# Minibinder design against a Rosaceae pentatricopeptide repeat-containing protein

The target is a pentatricopeptide repeat-containing protein from Rosaceae.

Target sequence: MLQMRPLSSVIRFNQVLTQVAKLKHYATVIVLNDQMGLLGIGPNAYTLNIIINCFSHLNQIGFGLSVLGKFFNTLIHGFLLQNREADAVGILNKMMESGTCKPNVVTFGTLIKGLCMKGNNTGSIQLLKKMEEAGCKP

Starting binder: SEKEMIKMLKGKAEETVEEVGSIDRIKGLAESMAEQTGDKDFKNLAKEVEKLEEEDSEEVFEFLKKKLLNVLYNFFVKILKEILEEMEEESQ

Predicted starting complex, target first:
């Protein structure tokens, strides 16, 4: 389909990118543009404007997610300071289930240490595995 | 205690405001938070930035930073209270 008419291929592909961007799937637009290049369909100025706008939106989303992460990490830290380790783990689980933000390595490390101090080695090992599965590293 | 957690959250709101360096950044954050959370105060802040961004003065920037701080603080306190209420329901 993309090579039926070379000029219409770029125009048609830009229409697809625009529709995906309207659905707010900005990362998908970037992936599709990379695939377009692999198929030999070069971007034009309109394509580049779509891509630049998608990167701008992704940056804004990243900043918002970082703010939510600061909020949740603060709650986790606060519960740990009050010796409420179970509540802190509950917040961690909410972060992971929602996908809104990801715990960082410091968050996992603090929780693992707190569980070990209470003698909950099984919980500590389970959290370490969750940390690896989440791709959490320095 | 809840008061200590609110104090810590206020500090994080202040930290976030220090990270913004422009009116455009405030608008972007307000729009992103509105989309991610559905919070009306972030939606209203984004609209207020649109009305004022053409002036692009230091006075407008500082005014909008103070608005952002208040919106972030109120949002953090609101979500904290919702979480604490949820935890009480689960303990039943």

Every structure and outcome here is a computed prediction, and none rests on a binding measurement.

## Step 1: E15D, E19A, E31L

Binder E19 lies against target F63 and forms a salt bridge with K70, while E15 and E31 graze target K70 and Q60, respectively. Together, the mutations are predicted to be detrimental to binding relative to the starting design. D15 and A19 make no lasting contact, and L31 stays marginal. Losing the E19 interactions is a plausible cause, though it is not tested separately.

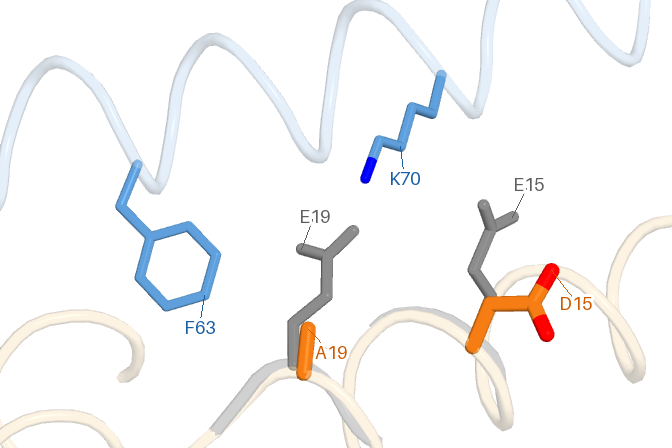
E19A and E15D near target F63 and K70, with old side chains in gray, new ones in orange and target residues in blue. These views use one predicted model apiece and draw its polar contacts as dashes; a bond that most other predictions lack is treated as absent in the text.

## Step 2: M33F

M33, on binder helix 2, covers target G64, V67 and L68. The variant underperforms the starting design in predicted binding. F33 reaches the same residues, but binder M8, F76 and I83 lose contacts. The rigid ring may displace its neighbours where flexible methionine fits.

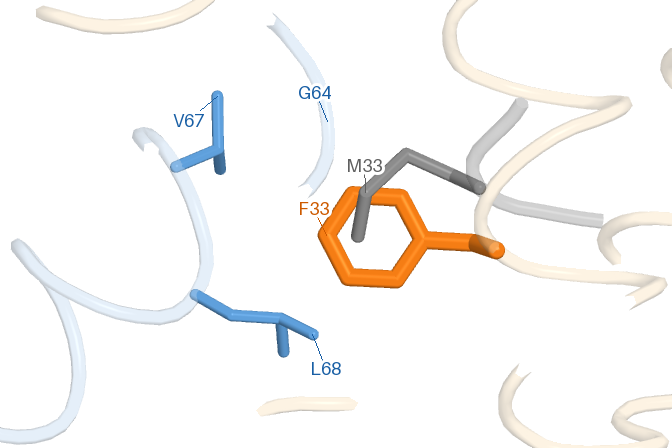
M33F beside target G64, V67 and L68.

## Step 3: L29H, F75L, L80I

Binder L29 rests on target F63 and V67, F75 meets target L68, and L80 brushes target F71 and L75. The predicted verdict is a greatly impaired binder. The complex cannot be placed reliably, so its contacts are unknown. A polar histidine may suit the hydrophobic patch poorly, but any of the mutations could contribute.

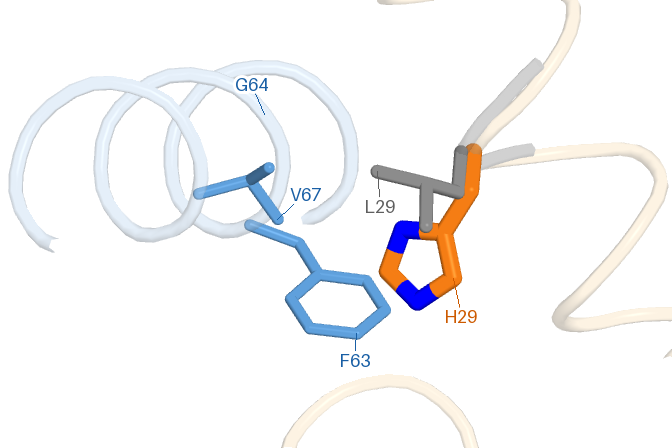
L29H, with the variant superimposed on the earlier design's pose, near target F63, G64 and V67.

## Step 4: F75L

This step changes only F75, the helix 4 residue touching target L68. The mutation is predicted to be about neutral against the starting design and is not kept. Binder L75 loses that contact, while Q36 gains one with target G64. The ring seems dispensable, which points to L29H, L80I or the combination as the problem in step 3.

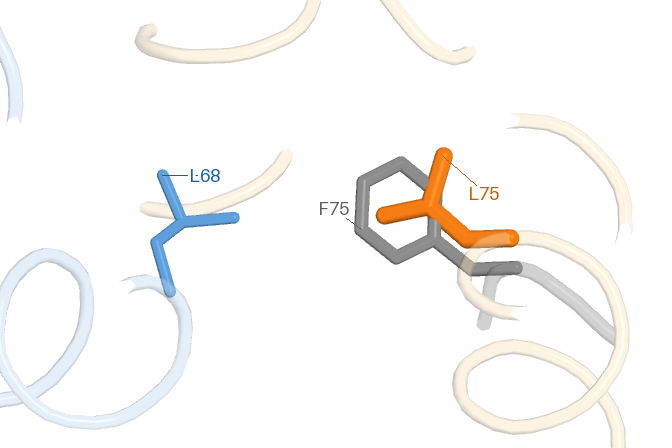
F75L beside target L68.

## Step 5: L80Y

L80, on binder helix 4, only skims target F71 and L75. The variant outperforms the starting design in predicted binding and becomes the current lead. Y80 settles against target L75, and on helix 1, M5 gains target G78 and K12 gains target K70. The larger ring probably fills space that leucine leaves open.

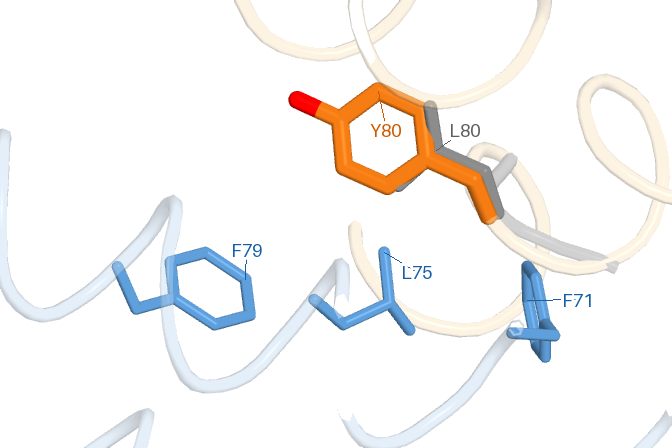
L80Y among target F71, L75 and F79.

## Step 6: S1V, E35D, F76M

The backbone of binder S1 hydrogen-bonds to target Q82, E35 grazes target K24, and F76 covers target V67 and F71. The modelled result is much weaker binding than the current lead. V1 touches Q82 without the hydrogen bond, D35 forms a salt bridge with K24, and M76 keeps only F71. Reduced hydrophobic coverage may outweigh the new ion pair.

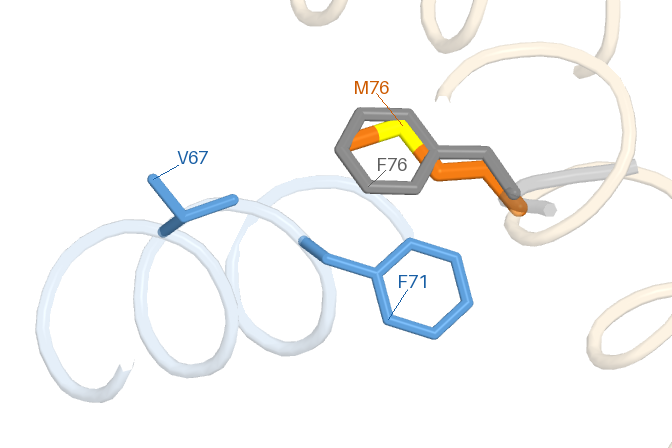
F76M beside target V67 and F71.

## Step 7: E86A

E86, on binder helix 4, forms a salt bridge with target K94. The mutation is predicted to be detrimental relative to the current lead. A86 has no stable target contact, and no other contact changes, suggesting that negative charge near this lysine helps.

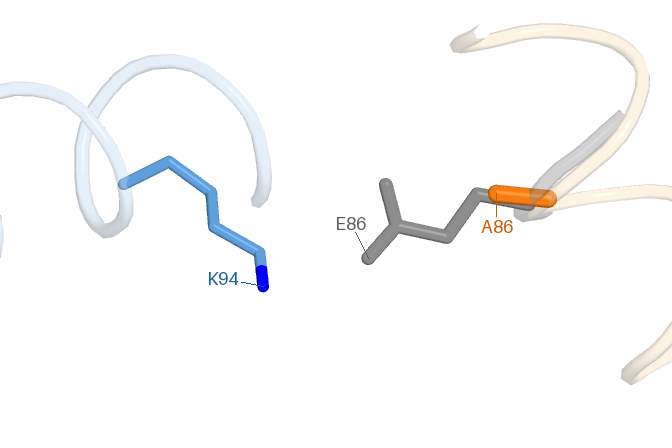
E86A near target K94.

## Step 8: K12F, E31N, Q36Y

Binder K12 touches target K70, and E31 brushes target Q60. Q36 hydrogen-bonds to the backbone of target I61 and lies against L65 and L68. The variant falls short of the current lead in predicted binding. F12 spreads over target V67, K70 and F71, N31 loses contact, and Y36 meets target I61, L65 and T100, giving up L68 and the hydrogen bond. Binder L9 also loses target T74, so the rings may disturb the fit.

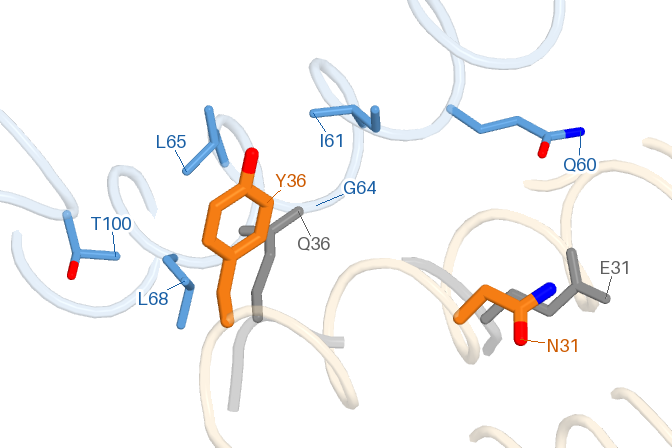
Q36Y and E31N near target Q60, I61, L65, L68 and T100.

## Step 9: K12R, T16D, S32A, Q36L

Binder K12 touches target K70, and T16 grazes target V67 and K70. S32 and Q36 hydrogen-bond to the target backbone at Q60 and I61, respectively. The predicted verdict is an improved binder, which replaces the current lead. A32 nestles against target Q60 and I61, while L36 spans target I61, G64, L65 and L68. D16 meets target V67, and R12 stays beside K70 despite their like charges. Nonpolar packing along helix 2 may more than repay the lost hydrogen bonds, although no mutation is isolated.

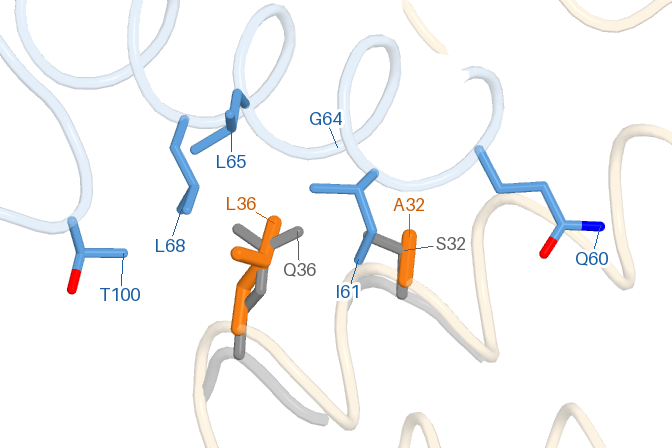
Q36L and S32A near target Q60, I61, G64, L65 and L68.

## Step 10: R12D, E31I, F76Y, Y80I

Binder R12 adjoins target K70, E31 skims target Q60, F76 covers target V67 and F71, and Y80 meets target L75. The set is predicted to be strongly detrimental relative to the current lead. D12 hydrogen-bonds to target T74, I31 stays marginal and I80 keeps L75, but Y76 loses V67. Binder E15 and D16 replace E19 as partners of K70, while M5 and M8 lose hydrophobic contacts. Again, new salt bridges seem unable to offset poorer packing.

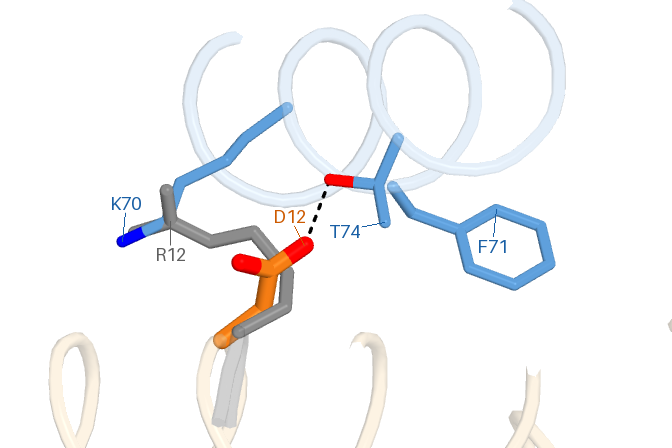
R12D near target K70, F71 and T74.

## Step 11: D16I, R25Q, A32S, L36Q

Binder D16 touches target V67, R25 lies against target F63, and A32 and L36 cover the target surface from Q60 to L68. The variant trails the current lead by a wide margin in predicted binding. I16 reaches target V67 and K70, but Q25 loses F63, S32 makes only glancing contacts, and Q36 retains just L65 and L68. Neither restored polar residue regains its hydrogen bond, so a looser helix 2 is a likely contributor.

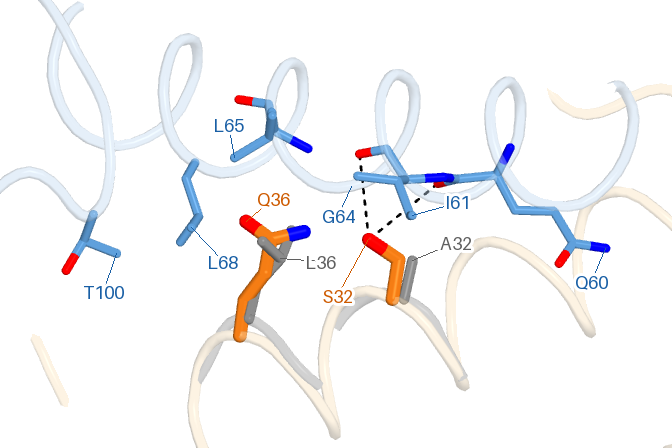
L36Q and A32S near target Q60, I61, G64, L65 and L68.

## Step 12: E86D

This mutation shortens binder E86, the salt-bridge partner of target K94. Its predicted binding is roughly equivalent, and the current lead stays. D86 makes no persistent contact. Since alanine does worse in step 7, retaining the charge may matter more than forming a direct bridge.

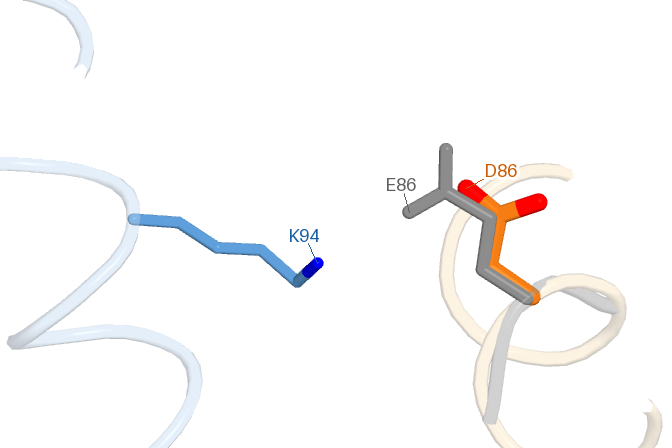
E86D near target K94.

## Step 13: S91H

Binder S91, at the end of helix 4, has no regular contact with the target. The mutation is predicted to be about neutral relative to the current lead and is not kept. H91 makes no contact either, probably because the position lies outside the interface.

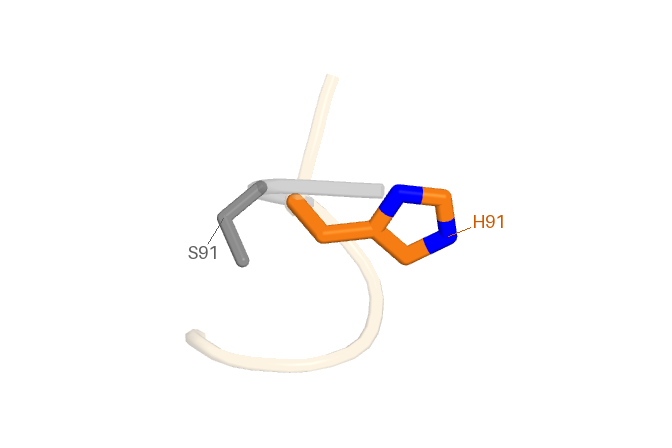
S91H, with no target residue close enough to draw.

## Step 14: E31K, I79E, L84K

Binder E31 grazes target Q60, I79 touches target F71, and L84 rests on target F79. The variant surpasses the current lead in predicted binding and is carried forward. K31 brushes target H57, E79 keeps F71, and K84 loses contact. Binder I83 shifts from target I91 to F71 and F72, and M87 gains target G90. Helix 4 may sit better, but the contacts do not clearly explain the gain.

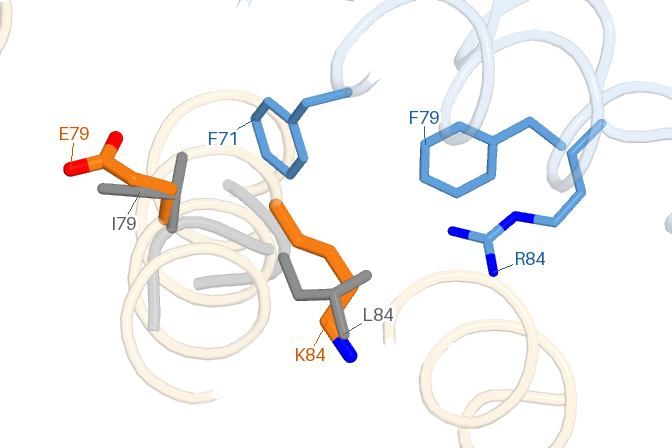
I79E and L84K near target F71, F79 and R84.

## Step 15: E19R, A32R, E35L

Binder E19 and E35 form salt bridges with target K70 and K24, respectively, and A32 fits against target Q60 and I61. The modelled verdict is a severely impaired binder compared with the current lead. R19 keeps target F63 but brings positive charge beside K70, L35 loses K24, and R32 retains its neighbours. Binder R12, L29 and I83 also lose contacts. Charge repulsion and added bulk may both contribute.

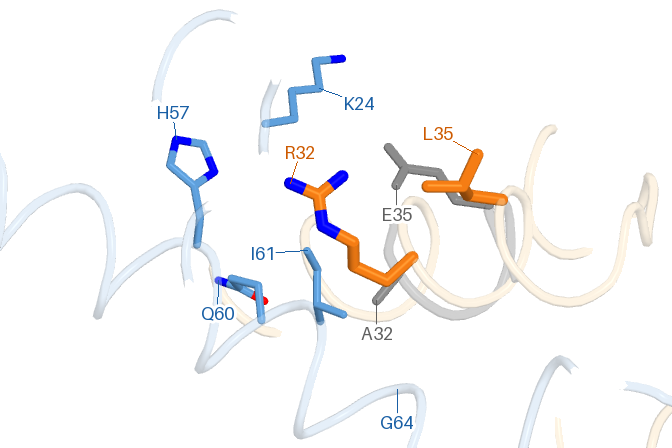
A32R and E35L near target K24, H57, Q60 and I61.

## Step 16: D16Y, R25Y, I83W

Binder D16 meets target V67, R25 meets target F63, and I83 sits against target F71 and F72. The mutations are predicted to be highly detrimental relative to the current lead. Y16 adds target K70 and Y25 keeps F63, while W83 moves to target F79, D87, I91 and K94. Binder E19 loses its salt bridge and V20 loses F63, suggesting that the large rings disrupt the existing fit.

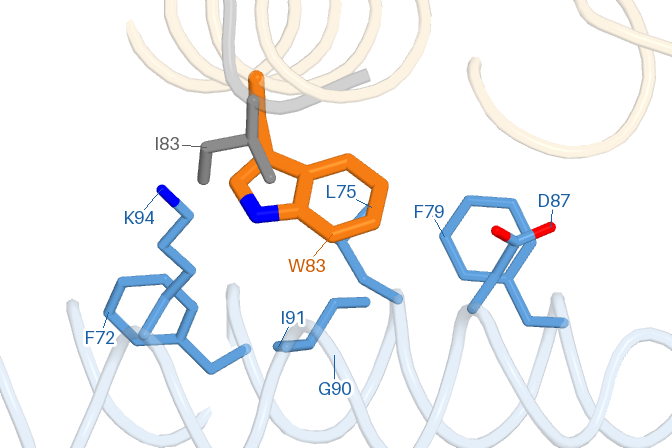
I83W among target F72, F79, D87, I91 and K94.

## Final design

The best design comes from step 14 and carries K12R, T16D, E31K, S32A, Q36L, I79E, L80Y and L84K. It is predicted to bind far better than the start, with a confidently modelled interface.

Final binder: SEKEMIKMLKGRAEEDVEEVGSIDRIKGLAKAMAELTGDKDFKNLAKEVEKLEEEDSEEVFEFLKKKLLNVLYNFFVKEYKEIKEEMEEESQ

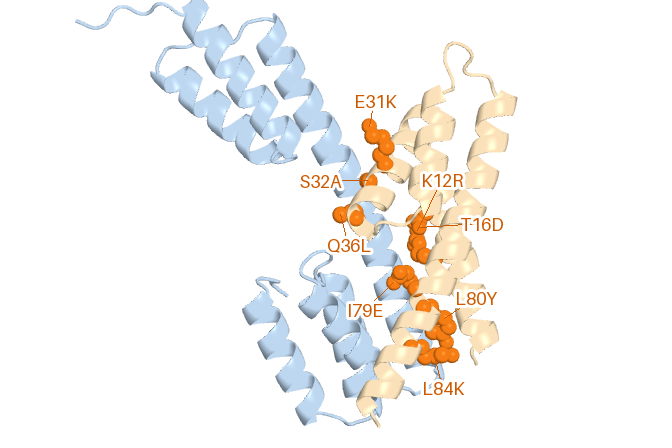
The final complex, with the target in pale blue, the binder in pale orange and side chains that differ from the start as orange spheres.

## What this target wants

The predictions favor close nonpolar coverage of target F63, V67, L68, F71, L75 and F79. Binder M5, M8 and L9 supply this from helix 1, L29, A32, M33 and L36 from helix 2, and F76, Y80, I83 and M87 from helix 4. Single mutations support tyrosine over leucine at 80 and methionine over phenylalanine at 33, while 75 tolerates leucine and 91 tolerates histidine. Small alanine at 32 and leucine at 36 are supported only in combination.

Around this patch, the predictions favor acidic binder residues at 19, 35 and 86, facing target K70, K24 and K94, with the clearest evidence at 86. They disfavor removing those charges, giving up hydrophobic coverage for extra salt bridges, and adding several large rings at once where the surfaces already meet.